# Designing an antibody against iron(II) transport protein A

The target is bacterial iron(II) transport protein A: MREVLPLDKLDEGEKGKVVDIVGGKGFRMRLVQLGIIPGVEVKIAKSAVLGCPLMVEVNNARIALGRGVASRIWVEKIE

The starting antibody Fv (heavy chain H: and light chain L:, each numbered sequentially; target residues take no prefix): VH: QVQLVETGGGLVQPGGSLRLSCEASEIIINDNVITWVRQAPGKGLEWVSLIIHRLPPFLSDSLKGRFTVSRDNSKNTMNLEMNSLRAGDTAVYYCARGNSDLGLGMDVWGQGTTVTVSS VL: AIQLTQSPSSLSASVGDRVTITCQATHDIRKYVNWYQQKPGKAPKLLIYDASNLHTGVPSRFSGSGFGTTFTFTISSLQPEDIATYFCHQGLNNLVIFGPGTKVEIK

In silico complex, binder last:
């Protein structure tokens, strides 16, 4: 069975392929502008700590995501 | 407020079939994480199946081939089709909502529906 | 695959006693364990999520801790209404896994 989880639950250095984004059209459009859409690979560069955002790599760019935003992005974990 | 109600349990002979339904109110099945969990008399909790939003359903590997999961968006229900039933399927069947803000903790449970497989 | 074990499988304690239950995972699940209370004939009730956070309305005598593979659930002062079976649950992903449960009784 494939492992599916919210992006903020991936550990540092882990990768996932986006399978679903939970939110309204405006929210999804803002993620599209960051290159975050279904089928795209995302890697956790630094895990979130209290007061600090989660750092992810998308298309060789490092992007800061708040925990609330990351928790709405569901991914299939890549081995 | 948020409510889940299971129906469809009953007494069935080995080899028989049953259809269970979990009807949700105040939440939409396709926007939530909903699970079927069963509990045999005097035993622990056993996962049966899971729906995550609009994704294809997930089913426990041991139950594939006998059970199937579907949803009916017009009735806002998650359904469990159970076939080739055997004594080991005797249990209370619960549906429950996993809450993403609470660690996917199941914060809403139905009352359960009892399935008894007896010859 | 990830499995959860619990110890003890059952315990008997006096009112006012401190009760501790352990949940062990076969793989690192970081903080992603939840705890439930189940009274006979009832559905489980969520008590603790993400190892240590109390769910709304849960009495403060309940607590949890742990990270990685070993997690503890504690009742600081056992009350008669705490007679129940307690389950841990791995909340990391779509793989819904429960511990076998710990039955708590009053002496």
């Amino acid at each position: 069975m494939r492992e599916v989880l919210p992006l903020d639950k991936l550990d540092e250095g882990e990768k996932g392929k986006v399978v679903d984004i939970v939110g309204g059209k405006g929210f999804r459009m803002r993620l599209v502008q960051l290159g975050i859409i279904p089928g795209v690979e995302v890697k956790i560069a630094k895990s979130a700590v209290l007061g600090c955002p989660l750092m992810v790599e998308v298309n060789n760019a490092r992007i800061a995501l708040g925990r609330g935003v990351a928790s709405r992005i569901w991914v299939e974990k890549i081995e | 407020q948020v409510q889940l109600v299971e129906t469809g349990g009953g007494l069935v002979q080995p080899g028989g079939s049953l259809r269970l339904s979990c009807e949700a109110s105040e939440i939409i099945i396709n926007d939530n994480v909903i699970t079927w969990v069963r509990q045999a008399p005097g035993k622990g909790l056993e996962w049966v199946s899971l729906i995550i939003h609009r994704l294809p359903p997930f089913l426990s590997d041991s139950l594939k081939g006998r059970f199937t999961v579907s949803r009916d968006n017009s009735k806002n229900t998650m359904n469990l089709e159970m076939n080739s039933l055997r004594a080991g399927d005797t249990a209370v069947y619960y549906c429950a909502r996993g809450n993403s803000d609470l660690g996917l903790g199941m914060d809403v449970w139905g009352q359960g529906t009892t399935v008894t497989v007896s010859s | 695959a990830i499995q959860l074990t619990q110890s003890p499988s059952s315990l008997s304690a006096s009112v006012g006693d401190r009760v501790t239950i352990t949940c062990q995972a076969t793989h690192d699940i970081r903080k992603y364990v939840n705890w439930y209370q189940q009274k006979p004939g009832k559905a489980p009730k969520l008590l603790i999520y993400d190892a240590s956070n109390l769910h709304t309305g849960v009495p403060s005598r309940f607590s949890g801790s742990g990270f990685g593979t070993t997690f503890t659930f504690t009742i600081s002062s056992l009350q008669p209404e705490d007679i129940a079976t307690y389950f841990c649950h791995q909340g990391l992903n779509n793989l819904v896994i429960f511990g076998p449960g710990t039955k708590v009784e009053i002496k």

None of these binders has been made or tested, so every structure and binding effect is a prediction.

## 1. What does H:G98A do to the predicted strength of the complex?

Result: It strengthens the modelled complex, and the swap is kept.

Neither glycine nor alanine at this CDR-H3 position makes steady contact with the target, so contacts don't explain the gain. Alanine restricts the backbone more and may steady the loop.

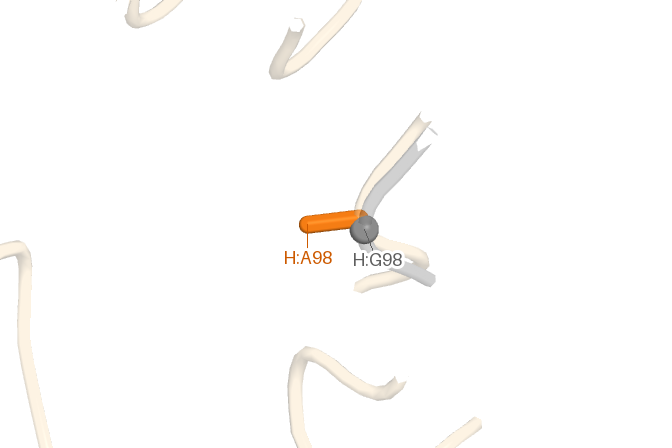
H:G98A, with the old side chain gray and the new one orange; target residues, blue in close-ups, are too distant to appear here. In every panel, a dashed line is a polar contact in that particular model; the discussion ignores those that don't recur across predictions.

## 2. Does L:L92E improve predicted binding?

Result: No, it is a regression.

In CDR-L3, leucine rests against the target's L5 and K9. Glutamate gives up both contacts and puts a negative charge near E3, so lost packing and repulsion probably both contribute.

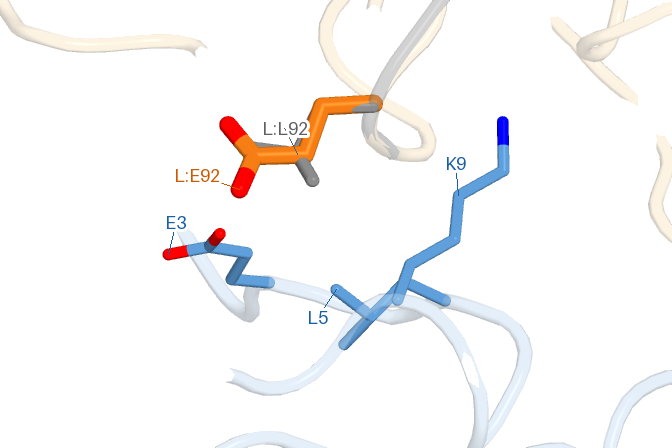
L:L92E beside target residues E3, L5 and K9.

## 3. What happens to predicted affinity when H:G103L is introduced?

Result: It falls sharply.

This CDR-H3 glycine only grazes K9, yet with leucine the binder cannot be placed reliably on the target. The loop may lack room for a side chain, or need a backbone shape that glycine adopts easily.

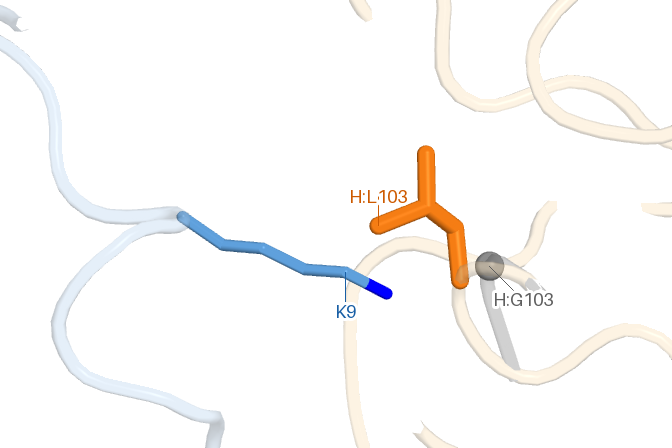
H:G103L with the target's K9.

## 4. What does H:L104I do to the modelled complex?

Result: It weakens predicted binding greatly.

Both isomers touch W74 from CDR-H3, but the surroundings change. H:H53 loses W74, L:L92 loses L5 and L:N94 loses E3, despite new hydrogen bonds elsewhere to D20 and S71. Isoleucine branches closer to the backbone, which may upset the wider fit.

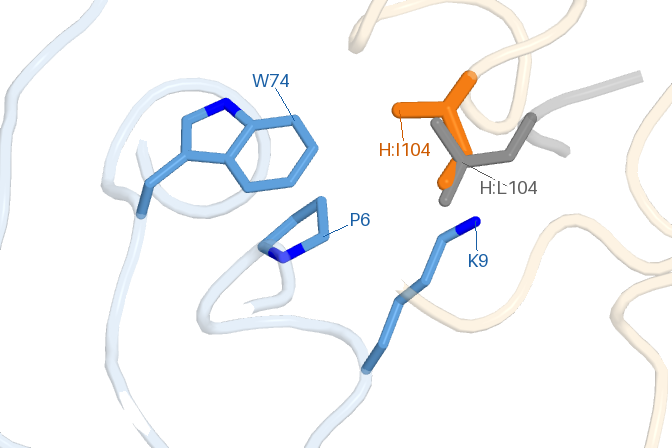
H:L104I among target residues P6, K9 and W74.

## 5. Is H:H53F + H:L55Q + H:L59I + L:Y32G expected to bind better?

Result: No, a large regression is predicted.

Before the swaps, H:H53 in CDR-H2 hydrogen-bonds to D20 and contacts V22 and W74, H:L55 meets V19, and H:L59 brushes M1. In CDR-L1, L:Y32 lies against K9. The variant has no dependable bound structure. Removing a hydrogen-bonding group and the tyrosine ring could matter, but no single swap can be blamed.

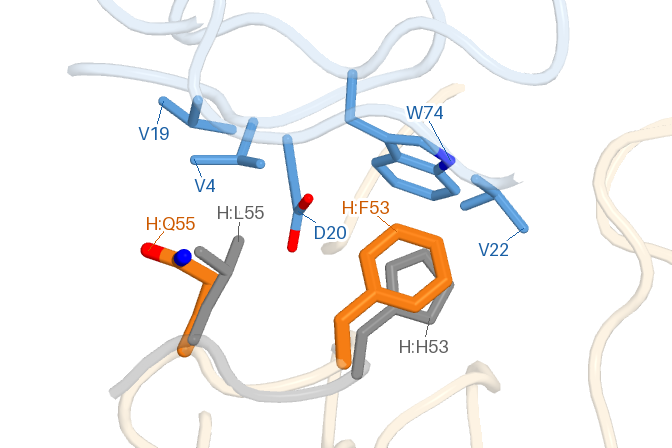
H:H53F and H:L55Q with target residues V19, D20, V22 and W74.

## 6. How does predicted affinity respond to L:L92K?

Result: It rises, and L:L92K joins H:G98A in the best design so far.

Lysine preserves leucine's contacts with L5 and K9 and adds a salt bridge to D11. Its long hydrocarbon stem and positive tip seem to suit this acidic neighborhood, unlike glutamate. Elsewhere, L:R30 stops packing against D11, and L:K31 no longer sits near the like-charged R67.

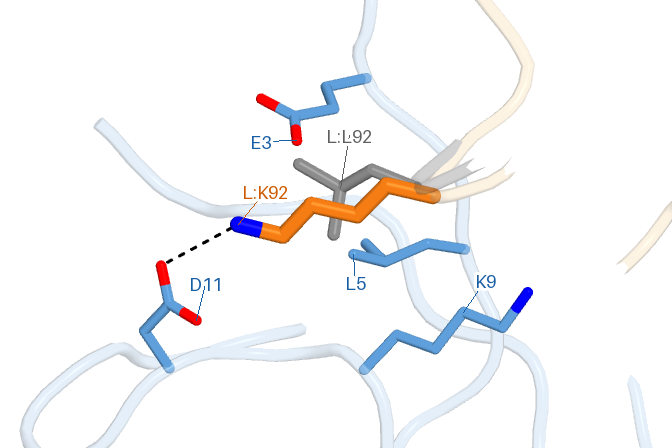
L:L92K with target residues E3, L5, K9 and D11.

## 7. What does L:N94E do to computed binding strength?

Result: It weakens it greatly.

This CDR-L3 asparagine hydrogen-bonds to the backbones of R2 and V4 and nestles against E3 and V4. Glutamate retains only the V4 interactions. H:D31 gains a salt bridge to R28, but heavy-chain contacts with M1, V4 and W74 are lost, suggesting a cost spread across the interface.

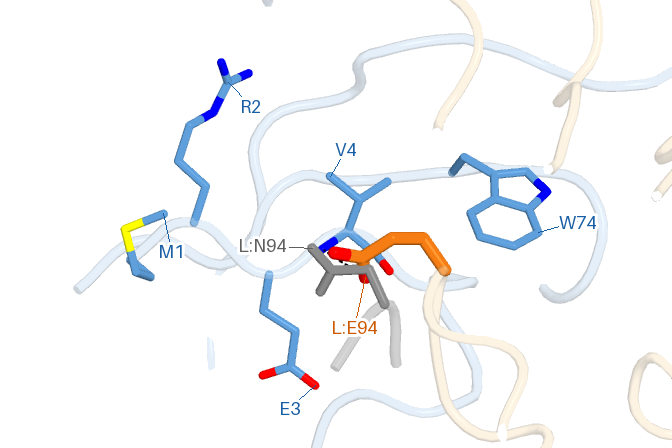
L:N94E alongside the target's M1 to V4 and W74.

## 8. Does H:L55I represent an improvement in predicted binding?

Result: No, it is about the same, and leucine stays.

Isoleucine maintains the CDR-H2 contact with V19 and also reaches D20, while L:K31 is again close to R67. Either aliphatic side chain appears adequate here.

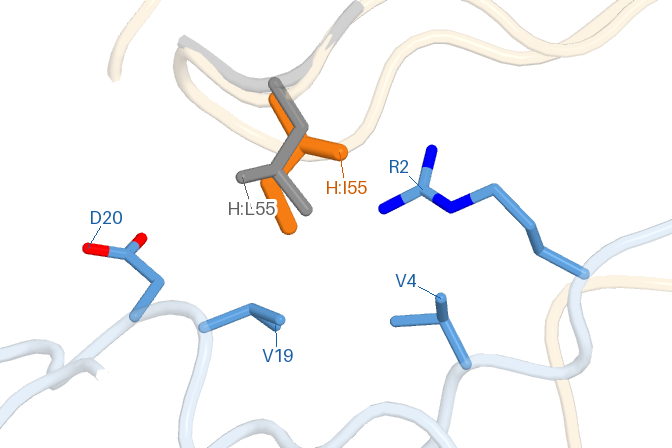
H:L55I near target residues V4, V19 and D20.

## 9. What happens to expected affinity with H:I52Y + H:L59Y + L:N94W + L:L95R?

Result: It falls.

In CDR-H2, H:Y52 keeps W74 and trades V4 for D20 and V22, while H:Y59 loses a faint touch on M1. In CDR-L3, L:W94 contacts M1 and still pairs with V4's backbone, but lacks asparagine's side-chain hydrogen bonds. L:R95 gives up leucine's contact with M1. H:H53 also loses its bond to D20. The missing hydrogen bonds may outweigh the new packing, though the swaps cannot be separated.

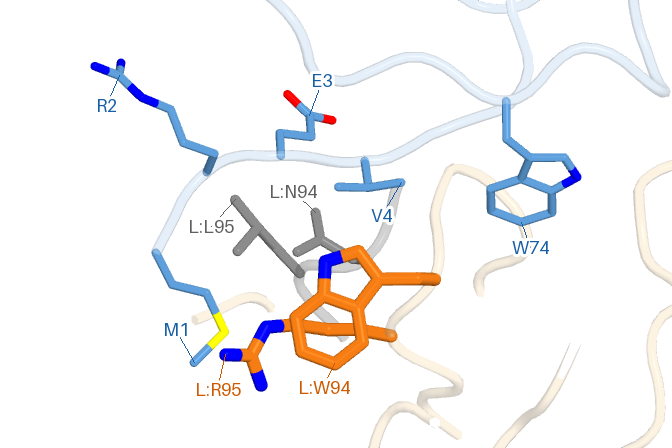
L:N94W and L:L95R with the target's M1 to V4 and W74.

## 10. What does H:I52V + H:L55Y + H:D101L + L:L95A do to predicted binding strength?

Result: It weakens it.

The smaller H:V52 holds W74 but loses V4, L:A95 lets go of M1, and L:K92 comes off K9. In return, H:Y55 keeps V19, reaches V4 and hydrogen-bonds to R2 and E76. In CDR-H3, H:L101 leans on R72, which aspartate only skimmed. Trimming two hydrophobic side chains may cost more than these additions repay.

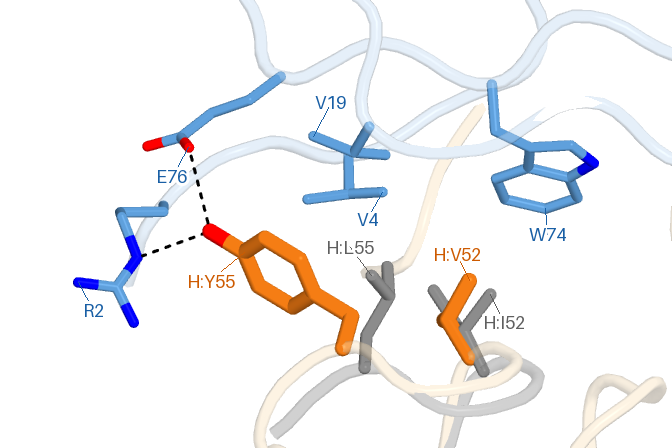
H:L55Y and H:I52V with target residues R2, V4, V19, W74 and E76.

## 11. Does H:I28T + H:H53G + L:K92L + L:N94Q improve modelled binding?

Result: No, it is roughly unchanged, and the swaps are not kept.

H:I28T in CDR-H1 has no steady contact before or after. H:G53 loses histidine's hold on D20 and W74, and L:L92 loses L5 and the D11 salt bridge. L:Q94, still an amide, preserves the hydrogen bonds to R2 and V4. The binder shifts, bringing H:D31 to G23 and R28 and H:V33 to V22, which may offset the losses.

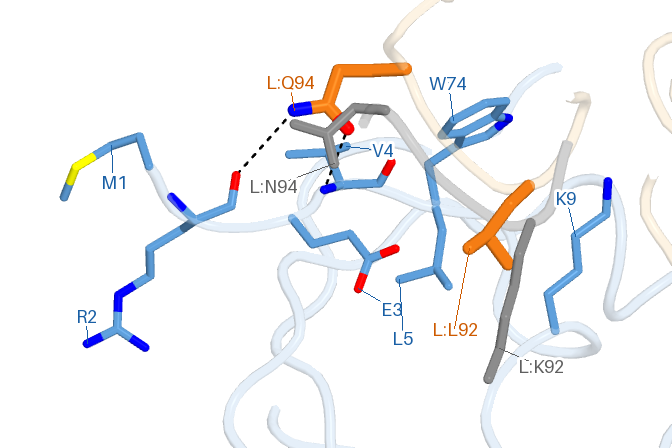
L:N94Q and L:K92L with target residues R2, V4, L5 and K9.

## 12. What happens to predicted affinity when L:N94L is introduced?

Result: It drops steeply.

Leucine touches W74 but abandons all of asparagine's interactions with R2, E3 and V4, even the backbone pairing. L:K92 also loses K9. A hydrophobic contact seems a poor substitute for hydrogen bonds along this stretch of target backbone.

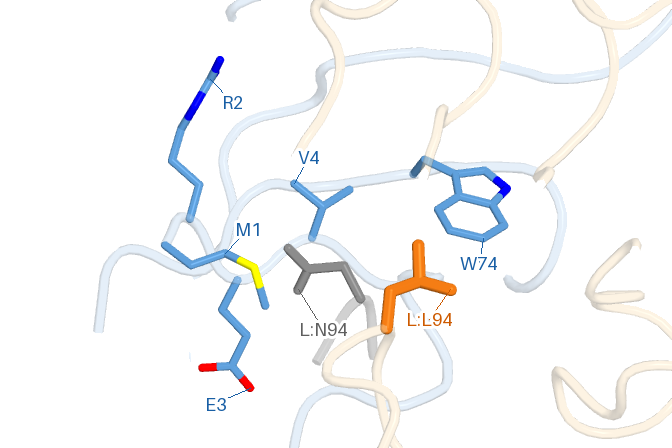
L:N94L beside the target's M1 to V4 and W74.

## 13. What does H:H53L + H:G103V + L:K92G + L:N94D do to the modelled complex?

Result: It weakens predicted binding severely.

The swaps replace the histidine bonded to D20, the glycine beside K9, the lysine paired with D11 and the asparagine bonded to R2 and V4. No reliable binding arrangement emerges, so the new contacts are unknown. H:G103V is a suspect given the earlier leucine result, but it is not isolated here.

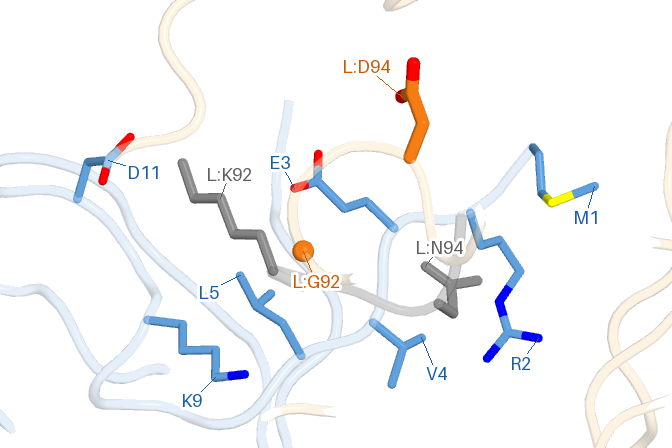
L:N94D and L:K92G, laid onto the earlier design's pose, with target residues R2, V4, K9 and D11.

## 14. Is H:N30S + H:I34M + H:H53K + L:N94E expected to bind better?

Result: Yes, an improvement is predicted, and all four swaps enter the best design so far.

The CDR-H1 swaps, H:N30S and H:I34M, make no steady target contact before or after. H:K53 leaves W74, bonds to D20 through its own backbone and lies against R28 despite their like charges. L:E94 holds V4 but loses R2 and E3.

The binder shifts, with H:D31 meeting G23, H:V33 meeting V22 and H:I52 meeting D20. H:W47 leaves M1, and L:K92 leaves K9 and now pairs with E3. Since L:N94E alone is strongly unfavorable, its companions may allow a fit that accommodates it. No single swap can take the credit.

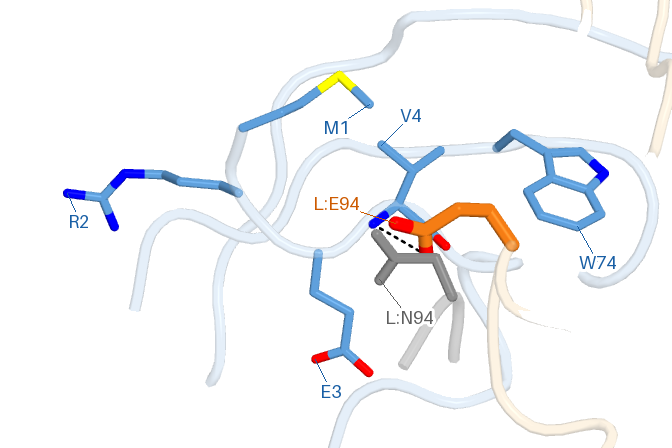
L:N94E with the target's M1 to V4 and W74.

## 15. How does computed affinity respond to L:K92H?

Result: It falls, so lysine stays.

Lysine forms a salt bridge with E3 and rests on L5. Histidine offers only a hydrogen bond to E3, and neighboring L:N93 loses L5 too. Being shorter and mostly uncharged, histidine probably cannot fill both of lysine's roles.

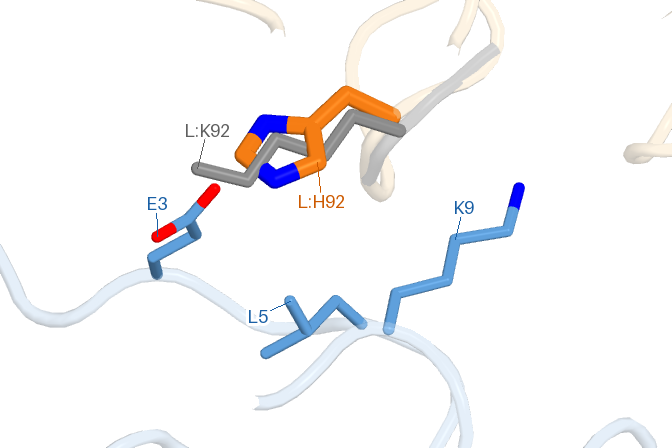
L:K92H near target residues E3, L5 and K9.

## 16. What does H:V33I + H:L55F + H:F58L + H:L104P do to predicted binding strength?

Result: It weakens it greatly.

H:I33 in CDR-H1 keeps V22 and W74. In CDR-H2, H:F55 keeps V19 but trades D20 for M1 and V4, while H:L58 keeps M1 and loses V4. H:P104 retains W74 but loses P6. Backbone hydrogen bonds to D20 disappear at H:53 and H:55. That loss, or proline distorting CDR-H3, could explain the decline.

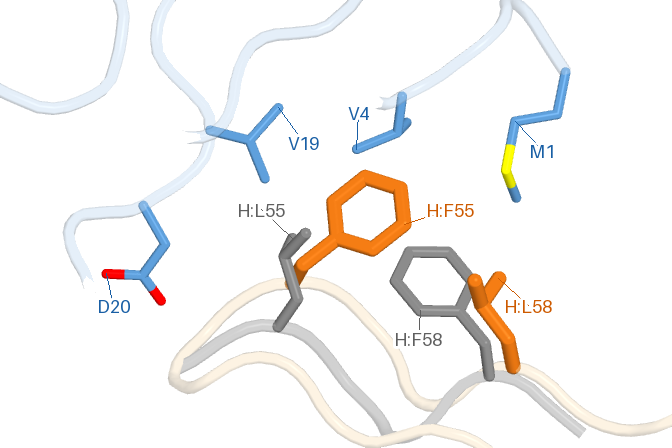
H:L55F and H:F58L with target residues M1, V4, V19 and D20.

## What the target wants from a binder

The overall best is variant 14, which carries H:N30S + H:I34M + H:H53K + H:G98A + L:L92K + L:N94E. Its interface is modelled with confidence, and it is predicted to bind far better than the starting design.

Its sequence: VH: QVQLVETGGGLVQPGGSLRLSCEASEIIISDNVMTWVRQAPGKGLEWVSLIIKRLPPFLSDSLKGRFTVSRDNSKNTMNLEMNSLRAGDTAVYYCARANSDLGLGMDVWGQGTTVTVSS VL: AIQLTQSPSSLSASVGDRVTITCQATHDIRKYVNWYQQKPGKAPKLLIYDASNLHTGVPSRFSGSGFGTTFTFTISSLQPEDIATYFCHQGKNELVIFGPGTKVEIK

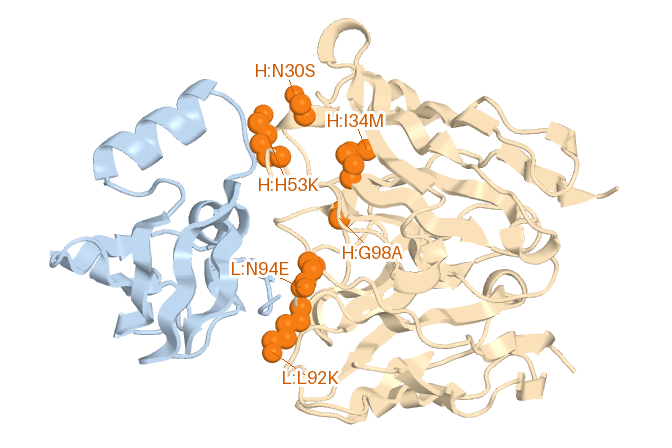
The whole final complex, with the target pale blue, the binder pale orange and side chains that differ from the start as orange spheres.

In the light chain, the predictions favor a long, positive side chain at L:92, able to lie against L5 and reach E3 or D11. Lysine outperforms leucine, histidine and glutamate. L:94 does best with a polar residue that hydrogen-bonds to V4's backbone, although glutamate succeeds only alongside other swaps. L:R30 on D11, L:Y32 on K9 and L:N93 on E3 add further contacts.

In the heavy chain, the favored design covers V22 and W74 with aliphatic side chains at H:33, H:52 and H:104. Leucine or isoleucine at H:55 meets V19, H:F58 covers M1 and V4, and the CDR-H2 backbone hydrogen-bonds to D20. H:D101 supplies a negative partner for R72.

The predictions argue against bulk at H:G103, replacing H:L104 even with isoleucine, a negative charge at L:92 and a hydrophobic residue at L:94. They also favor judging swaps in context, because a change that hurts alone can belong to a better design when the binder sits differently.